# Editing a minibinder against Stress-induced protein

Target, Stress-induced protein: MSDFDQLVKEQMQLMDQLLNVQGELDLCLETEKQLLQDEKKAEWTKLHDQIKEKREELQKVQTLFTKQTEEVINSYKQMEKSSTVM

Starting binder: MDIRDQMREIEELLVRALQISYQVFEIISEDDHSPDGRREIRDALESSRDQLRDIRREIDDVLRELRAEERA

Modelled complex:
Amino acid sequence: MSDFDQLVKEQMQLMDQLLNVQGELDLCLETEKQLLQDEKKAEWTKLHDQIKEKREELQKVQTLFTKQTEEVINSYKQMEKSSTVM
Amino acid sequence: MDIRDQMREIEELLVRALQISYQVFEIISEDDHSPDGRREIRDALESSRDQLRDIRREIDDVLRELRAEERA
């Protein structure tokens, strides 16, 4: 019971990380568009590296989210096996 | 209503969130530098964030119901 609740809370923290990284990537892409319109190539190059880093960060958070989701499912299945009639 | 039903709903919401994140990453992984490709990525990010915010809110609601049930 409390183990399931704690696992879900940790998963929601990972969802917040997903939302944050996705928002940061979107902001980088918006900035990239503006820099290309203004022909600021040097600044575009630095931003391109940041975009790459954010894509890698998103992949890492998604992997953790997947692994934690499996743990939440397993915890639920264990509780179903041990369920009390109440 | 039932605690088991509430836990199952959370599981289903988490699975939906996982599916959304995979769909977004699949689009981002194509690495299309064209303006149309970048727009597709941004549209996917915006849609994903909207859906994930909704799912997170639904999970919060179910968790609040679970906490109220435990107090009773």

Nothing here is measured; every structure and every effect on binding is a computed prediction.

## Isoleucine 3 to methionine

How would binding shift if the binder took on isoleucine 3 to methionine?

Prediction: It would probably not shift. Near the start of the binder's first helix, either hydrophobic side chain rests against target Met1. Binder His33 loses a hydrogen bond to target His48, at no evident cost. The starting design remains the current lead.

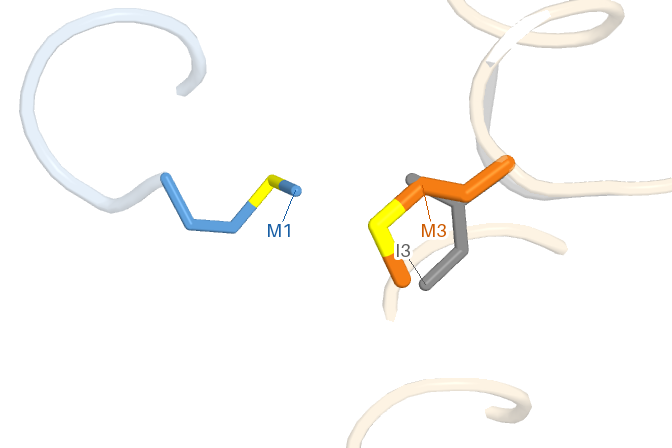
Isoleucine 3 to methionine beside target Met1, with the old side chain gray, the new one orange and target residues blue. These views use one predicted model apiece and draw its polar contacts as dashes; a bond that most other predictions lack is treated as absent in the text.

## Arginine 42 to glutamine, leucine 52 to histidine

Is binding preserved, improved or reduced following these two second-helix edits?

Prediction: Reduced, so neither is kept. Binder Arg42's salt bridges with target Asp26 and Glu30 become hydrogen bonds. Binder His52 meets target Met15 and Leu19 as leucine does, but is more polar. Either the lost charge or the poorer hydrophobic match could be responsible.

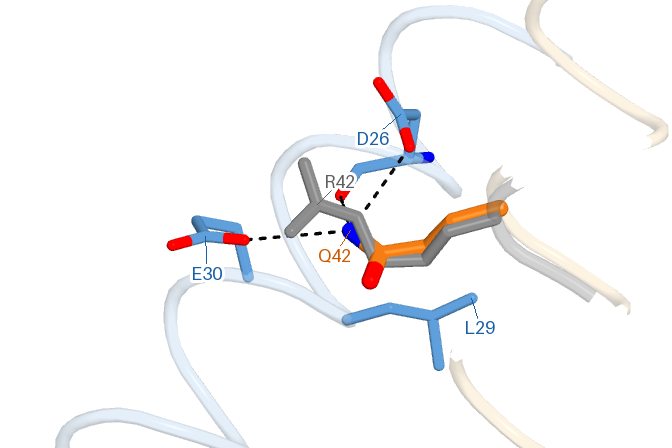
Arginine 42 to glutamine, with target Asp26, Leu29 and Glu30.

## Serine 48 to isoleucine

Does serine 48 to isoleucine cost anything in binding?

Prediction: Yes, a great deal, and the edit is dropped. Ser48, on the binder's second helix, hydrogen-bonds to target Gln22. Isoleucine lacks the hydroxyl and may be too bulky, though the mutant cannot be placed reliably enough to tell.

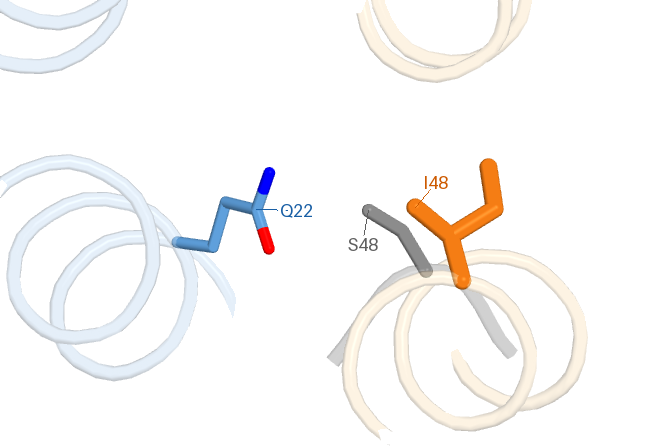
Serine 48 to isoleucine, with target Gln22.

## Leucine 18 to phenylalanine, aspartate 60 to serine

Is the interaction likely to be reinforced by this pair of edits?

Prediction: No, likely left as is. On the binder's first helix, Phe18 covers the same target residues as leucine, Phe65 and Thr66. On its second, the shorter Ser60 nearly loses touch with target Met12. The current lead stands.

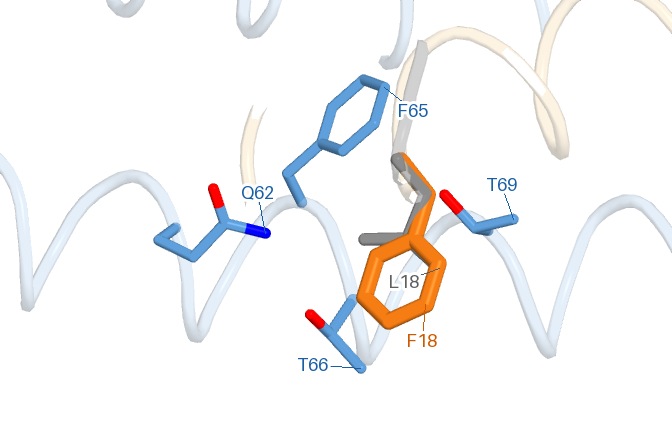
Leucine 18 to phenylalanine, with target Gln62, Phe65, Thr66 and Thr69.

## Valine 15 to isoleucine, phenylalanine 25 to histidine

If the current lead acquires these first-helix edits, which way does binding move?

Prediction: Probably nowhere. Binder Ile15 reaches target Ile73, which valine only grazes. Binder His25 retains target Gln59 but gives up phenylalanine's contacts with Leu58 and Gln62. Gain and loss may cancel, and neither edit is kept.

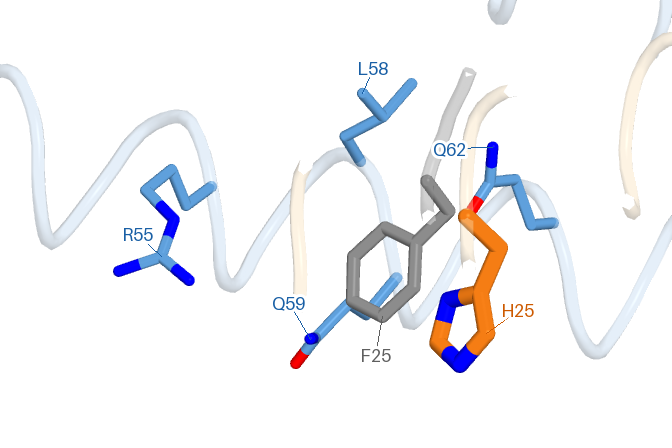
Phenylalanine 25 to histidine, with target Arg55, Leu58, Gln59 and Gln62.

## Glutamate 11 to asparagine, arginine 38 to aspartate

Does this combination improve binding, or is it a liability?

Prediction: Neither, so the current lead stays. Binder Asn11 keeps glutamate's contact with target Ile73 and adds Tyr76. Binder Asp38 loses arginine's contact with target Leu29 and replaces a salt bridge to target Glu32 with a meeting of like charges. That looks unfavorable, and the contacts do not clearly explain the tolerance.

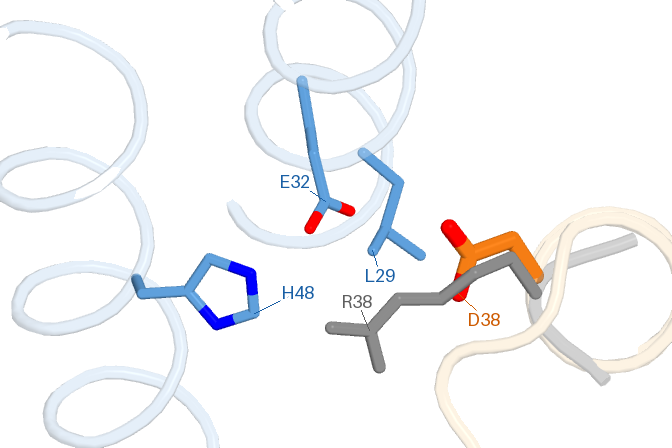
Arginine 38 to aspartate, with target Leu29, Glu32 and His48.

## Glutamate 46 to arginine, aspartate 60 to serine

How would binding shift if the binder's second helix took on both edits?

Prediction: It would probably strengthen, and this mutant becomes the current lead. Binder Glu46 has no steady partner, whereas Arg46 forms a salt bridge with target Asp26. Binder Ser60 loosens the contact with target Met12. Positive charge facing an acidic patch is a plausible cause, but neither edit is tested alone.

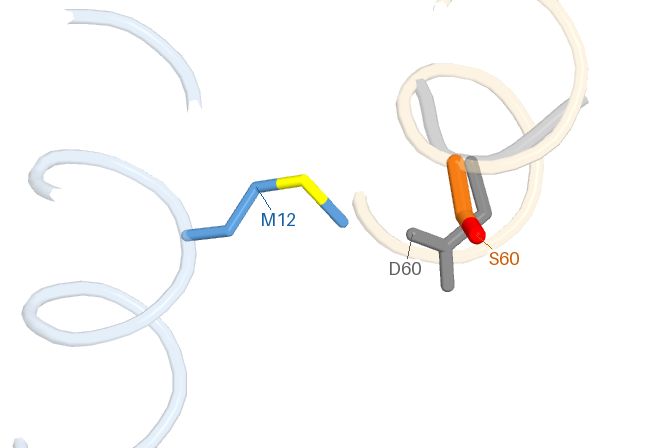
Aspartate 60 to serine, with target Met12.

## Serine 21 to asparagine

Is binding preserved, improved or reduced following serine 21 to asparagine?

Prediction: Improved, and the edit joins the current lead. Ser21, on the binder's first helix, simply leans on target Gln62. Asparagine hydrogen-bonds to target Gln62, including its backbone, and to Thr66, while touching Phe65. The longer amide, both a donor and an acceptor, seems to reach partners that serine cannot.

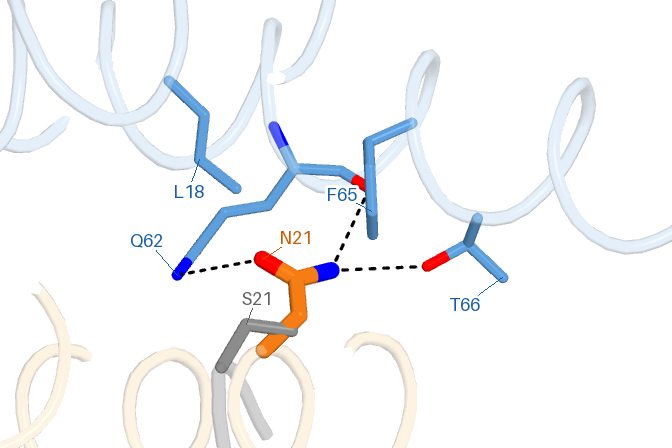
Serine 21 to asparagine, with target Leu18, Gln62, Phe65 and Thr66.

## Arginine 53 to glutamine, arginine 56 to asparagine

Does replacing these second-helix arginines cost any binding?

Prediction: Yes, the loss is large, and both arginines stay. Binder Arg53 lies against target Leu19, while binder Arg56 spans target Met12 and Met15 and forms a salt bridge with Asp16. Shorter, neutral side chains plausibly sacrifice both reach and attraction, but the mutant has no dependable modelled placement.

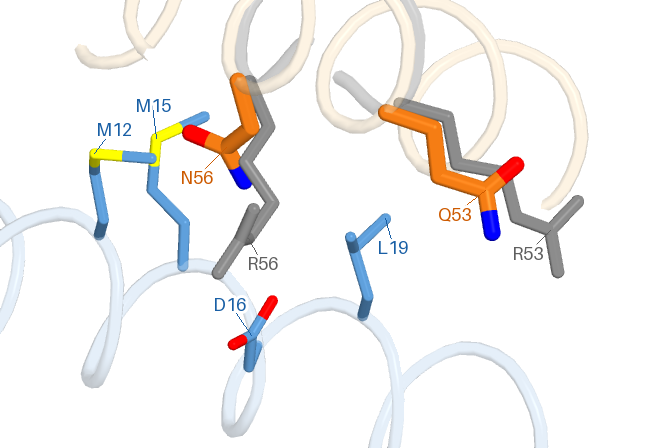
Arginine 53 to glutamine and arginine 56 to asparagine, overlaid on the earlier design's pose, with target Met12, Met15, Asp16 and Leu19.

## Serine 48 to asparagine, isoleucine 55 to methionine

Are these edits likely to reinforce the interaction?

Prediction: No, they likely undermine it severely, and both are dropped. Binder Asn48 loses serine's hydrogen bond to target Gln22, and binder Met55 only brushes target Met15, where isoleucine fits closely. Binder Asn21 also loses contacts. Both larger replacements for Ser48 accompany large losses, suggesting limited room, although Met55 may contribute here.

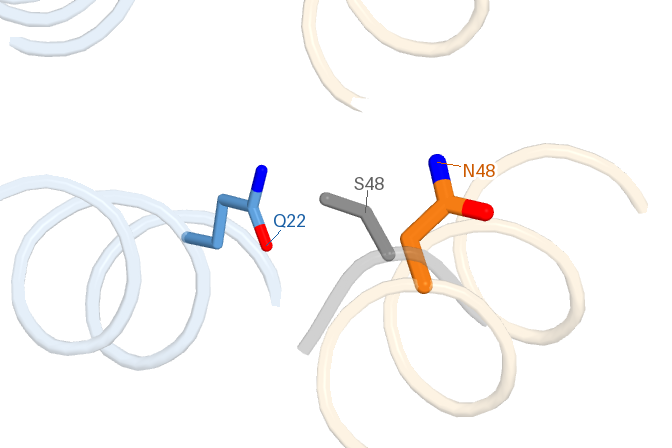
Serine 48 to asparagine, with target Gln22.

## Isoleucine 41 to histidine, arginine 42 to isoleucine

If the current lead acquires these neighboring edits, which way does binding move?

Prediction: Downward, most likely, so neither is kept. Binder His41 largely gives up isoleucine's hydrophobic contact with target Leu29. Binder Ile42 touches target Leu29 and Glu30 but cannot make arginine's salt bridge to the latter. Either loss could matter.

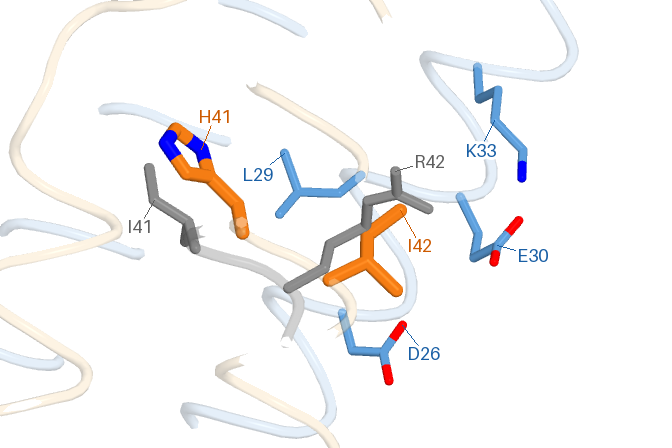
Isoleucine 41 to histidine and arginine 42 to isoleucine, with target Asp26, Leu29, Glu30 and Lys33.

## Methionine 7 to arginine, glutamate 11 to isoleucine

Does this first-helix pair improve binding, or is it a liability?

Prediction: It improves binding, and both edits enter the current lead. Binder Arg7 keeps methionine's contacts with target Phe4, Tyr76 and Met79, losing Met1. Binder Ile11 adds target Phe4 and Val72 to glutamate's partners, Ile73 and Tyr76. A nonpolar side chain probably suits this patch, but binder Arg4 also gains a salt bridge with target Glu80, and the credit cannot be divided.

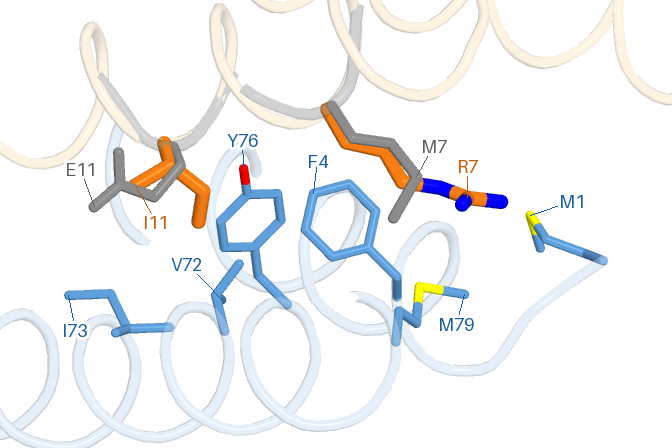
Methionine 7 to arginine and glutamate 11 to isoleucine, with target Met1, Phe4, Val72, Ile73, Tyr76 and Met79.

## Phenylalanine 25 to glutamate, arginine 42 to glutamine

How would binding shift if the binder took on these two edits?

Prediction: It would probably hold steady, leaving the current lead unchanged. Binder Glu25 scarcely reaches target Gln59 and Gln62, which phenylalanine contacts. Binder Gln42 trades salt bridges with target Asp26 and Glu30 for hydrogen bonds, while binder Arg46 gains a bridge to Glu30 that may compensate.

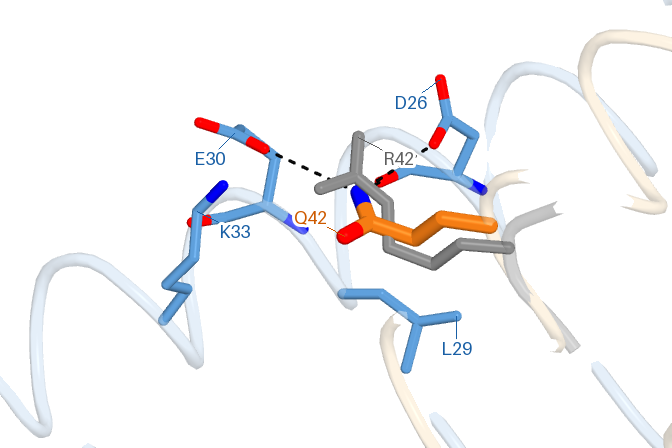
Arginine 42 to glutamine, with target Asp26, Leu29, Glu30 and Lys33.

## Arginine 42 to glutamine, isoleucine 55 to leucine

Is binding preserved, improved or reduced in this double mutant?

Prediction: Preserved, and neither edit is adopted. Binder Gln42 again swaps salt bridges for hydrogen bonds as binder Arg46 picks up target Glu30. Binder Leu55 draws away from target Met15, but binder Ile59 gains that contact, perhaps covering the loss.

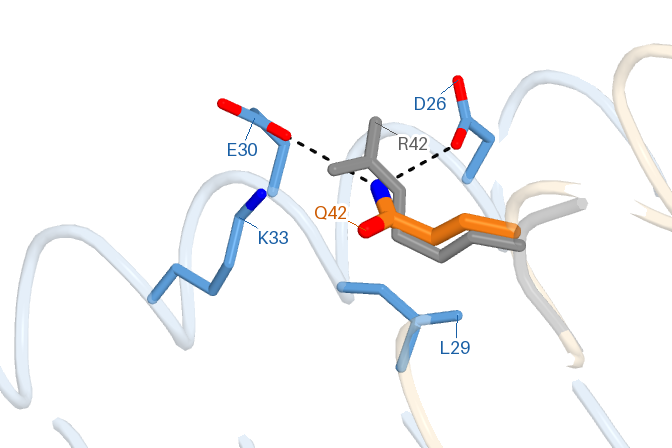
Arginine 42 to glutamine beside target Asp26, Leu29, Glu30 and Lys33.

## Isoleucine 11 to valine

Does isoleucine 11 to valine cost anything in binding?

Prediction: No cost; binding holds. The smaller side chain keeps target Phe4 and Tyr76 while losing Val72 and Ile73, which suggests that the aromatic contacts suffice here. The current lead retains Ile11.

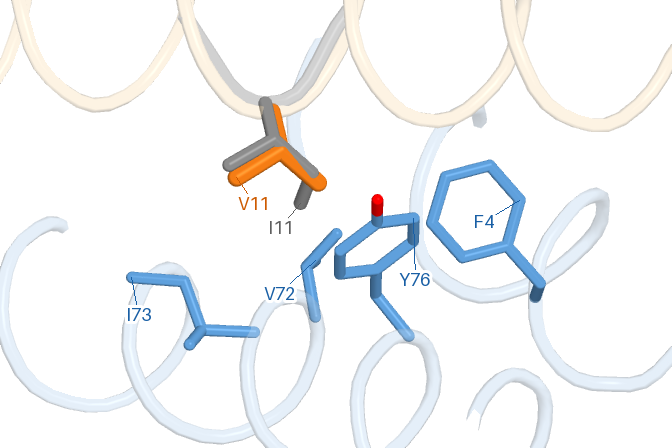
Isoleucine 11 to valine, with target Phe4, Val72, Ile73 and Tyr76.

## Arginine 56 to glutamine

Is the interaction likely to be reinforced by arginine 56 to glutamine?

Prediction: No, likely undermined, so arginine stays. Binder Gln56 still lies against target Met12 and Met15, but a hydrogen bond replaces the salt bridge with target Asp16. Charge therefore appears to matter, consistent with the earlier loss in the mutant carrying Asn56.

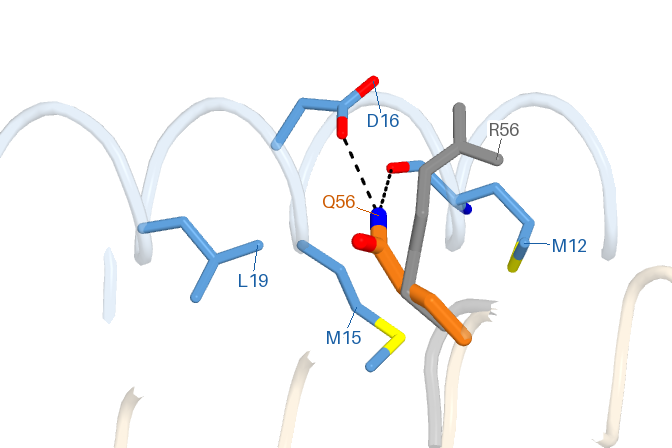
Arginine 56 to glutamine, with target Met12, Met15, Asp16 and Leu19.

## Which design comes out best?

The best design carries methionine 7 to arginine, glutamate 11 to isoleucine, serine 21 to asparagine, glutamate 46 to arginine and aspartate 60 to serine. It is predicted to bind far better than the start, with a confidently modelled interface.

Final binder: MDIRDQRREIIELLVRALQINYQVFEIISEDDHSPDGRREIRDALRSSRDQLRDIRREISDVLRELRAEERA

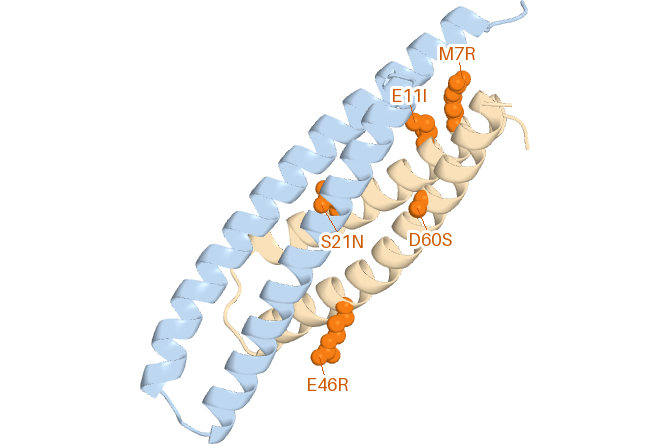
The final complex, with the target pale blue, the binder pale orange and side chains that differ from the start as orange spheres.

## What does this target want from a binder?

On the binder's first helix, the predictions favor asparagine at position 21, hydrogen-bonding to target Gln62 and Thr66. They also favor Arg7 together with isoleucine or valine at 11, facing target Phe4 and Tyr76. Binder position 25 appears more forgiving.

On the second helix, they favor small, polar Ser48 opposite target Gln22, and positive charge opposite the target's acids: binder Arg56 for Asp16, and binder Arg42 and Arg46 for the Asp26 and Glu30 patch. Glutamine at 42 is tolerated in mutants that have Arg46. The binder's nonpolar Ile41, Leu52 and Ile55 cover target Leu29, Leu19 and Met15.

The predictions argue against enlarging binder residue 48 or removing the charge at 56. Histidine at 41 or 52, isoleucine at 42 and methionine at 55 also look risky, though each is seen only alongside another edit.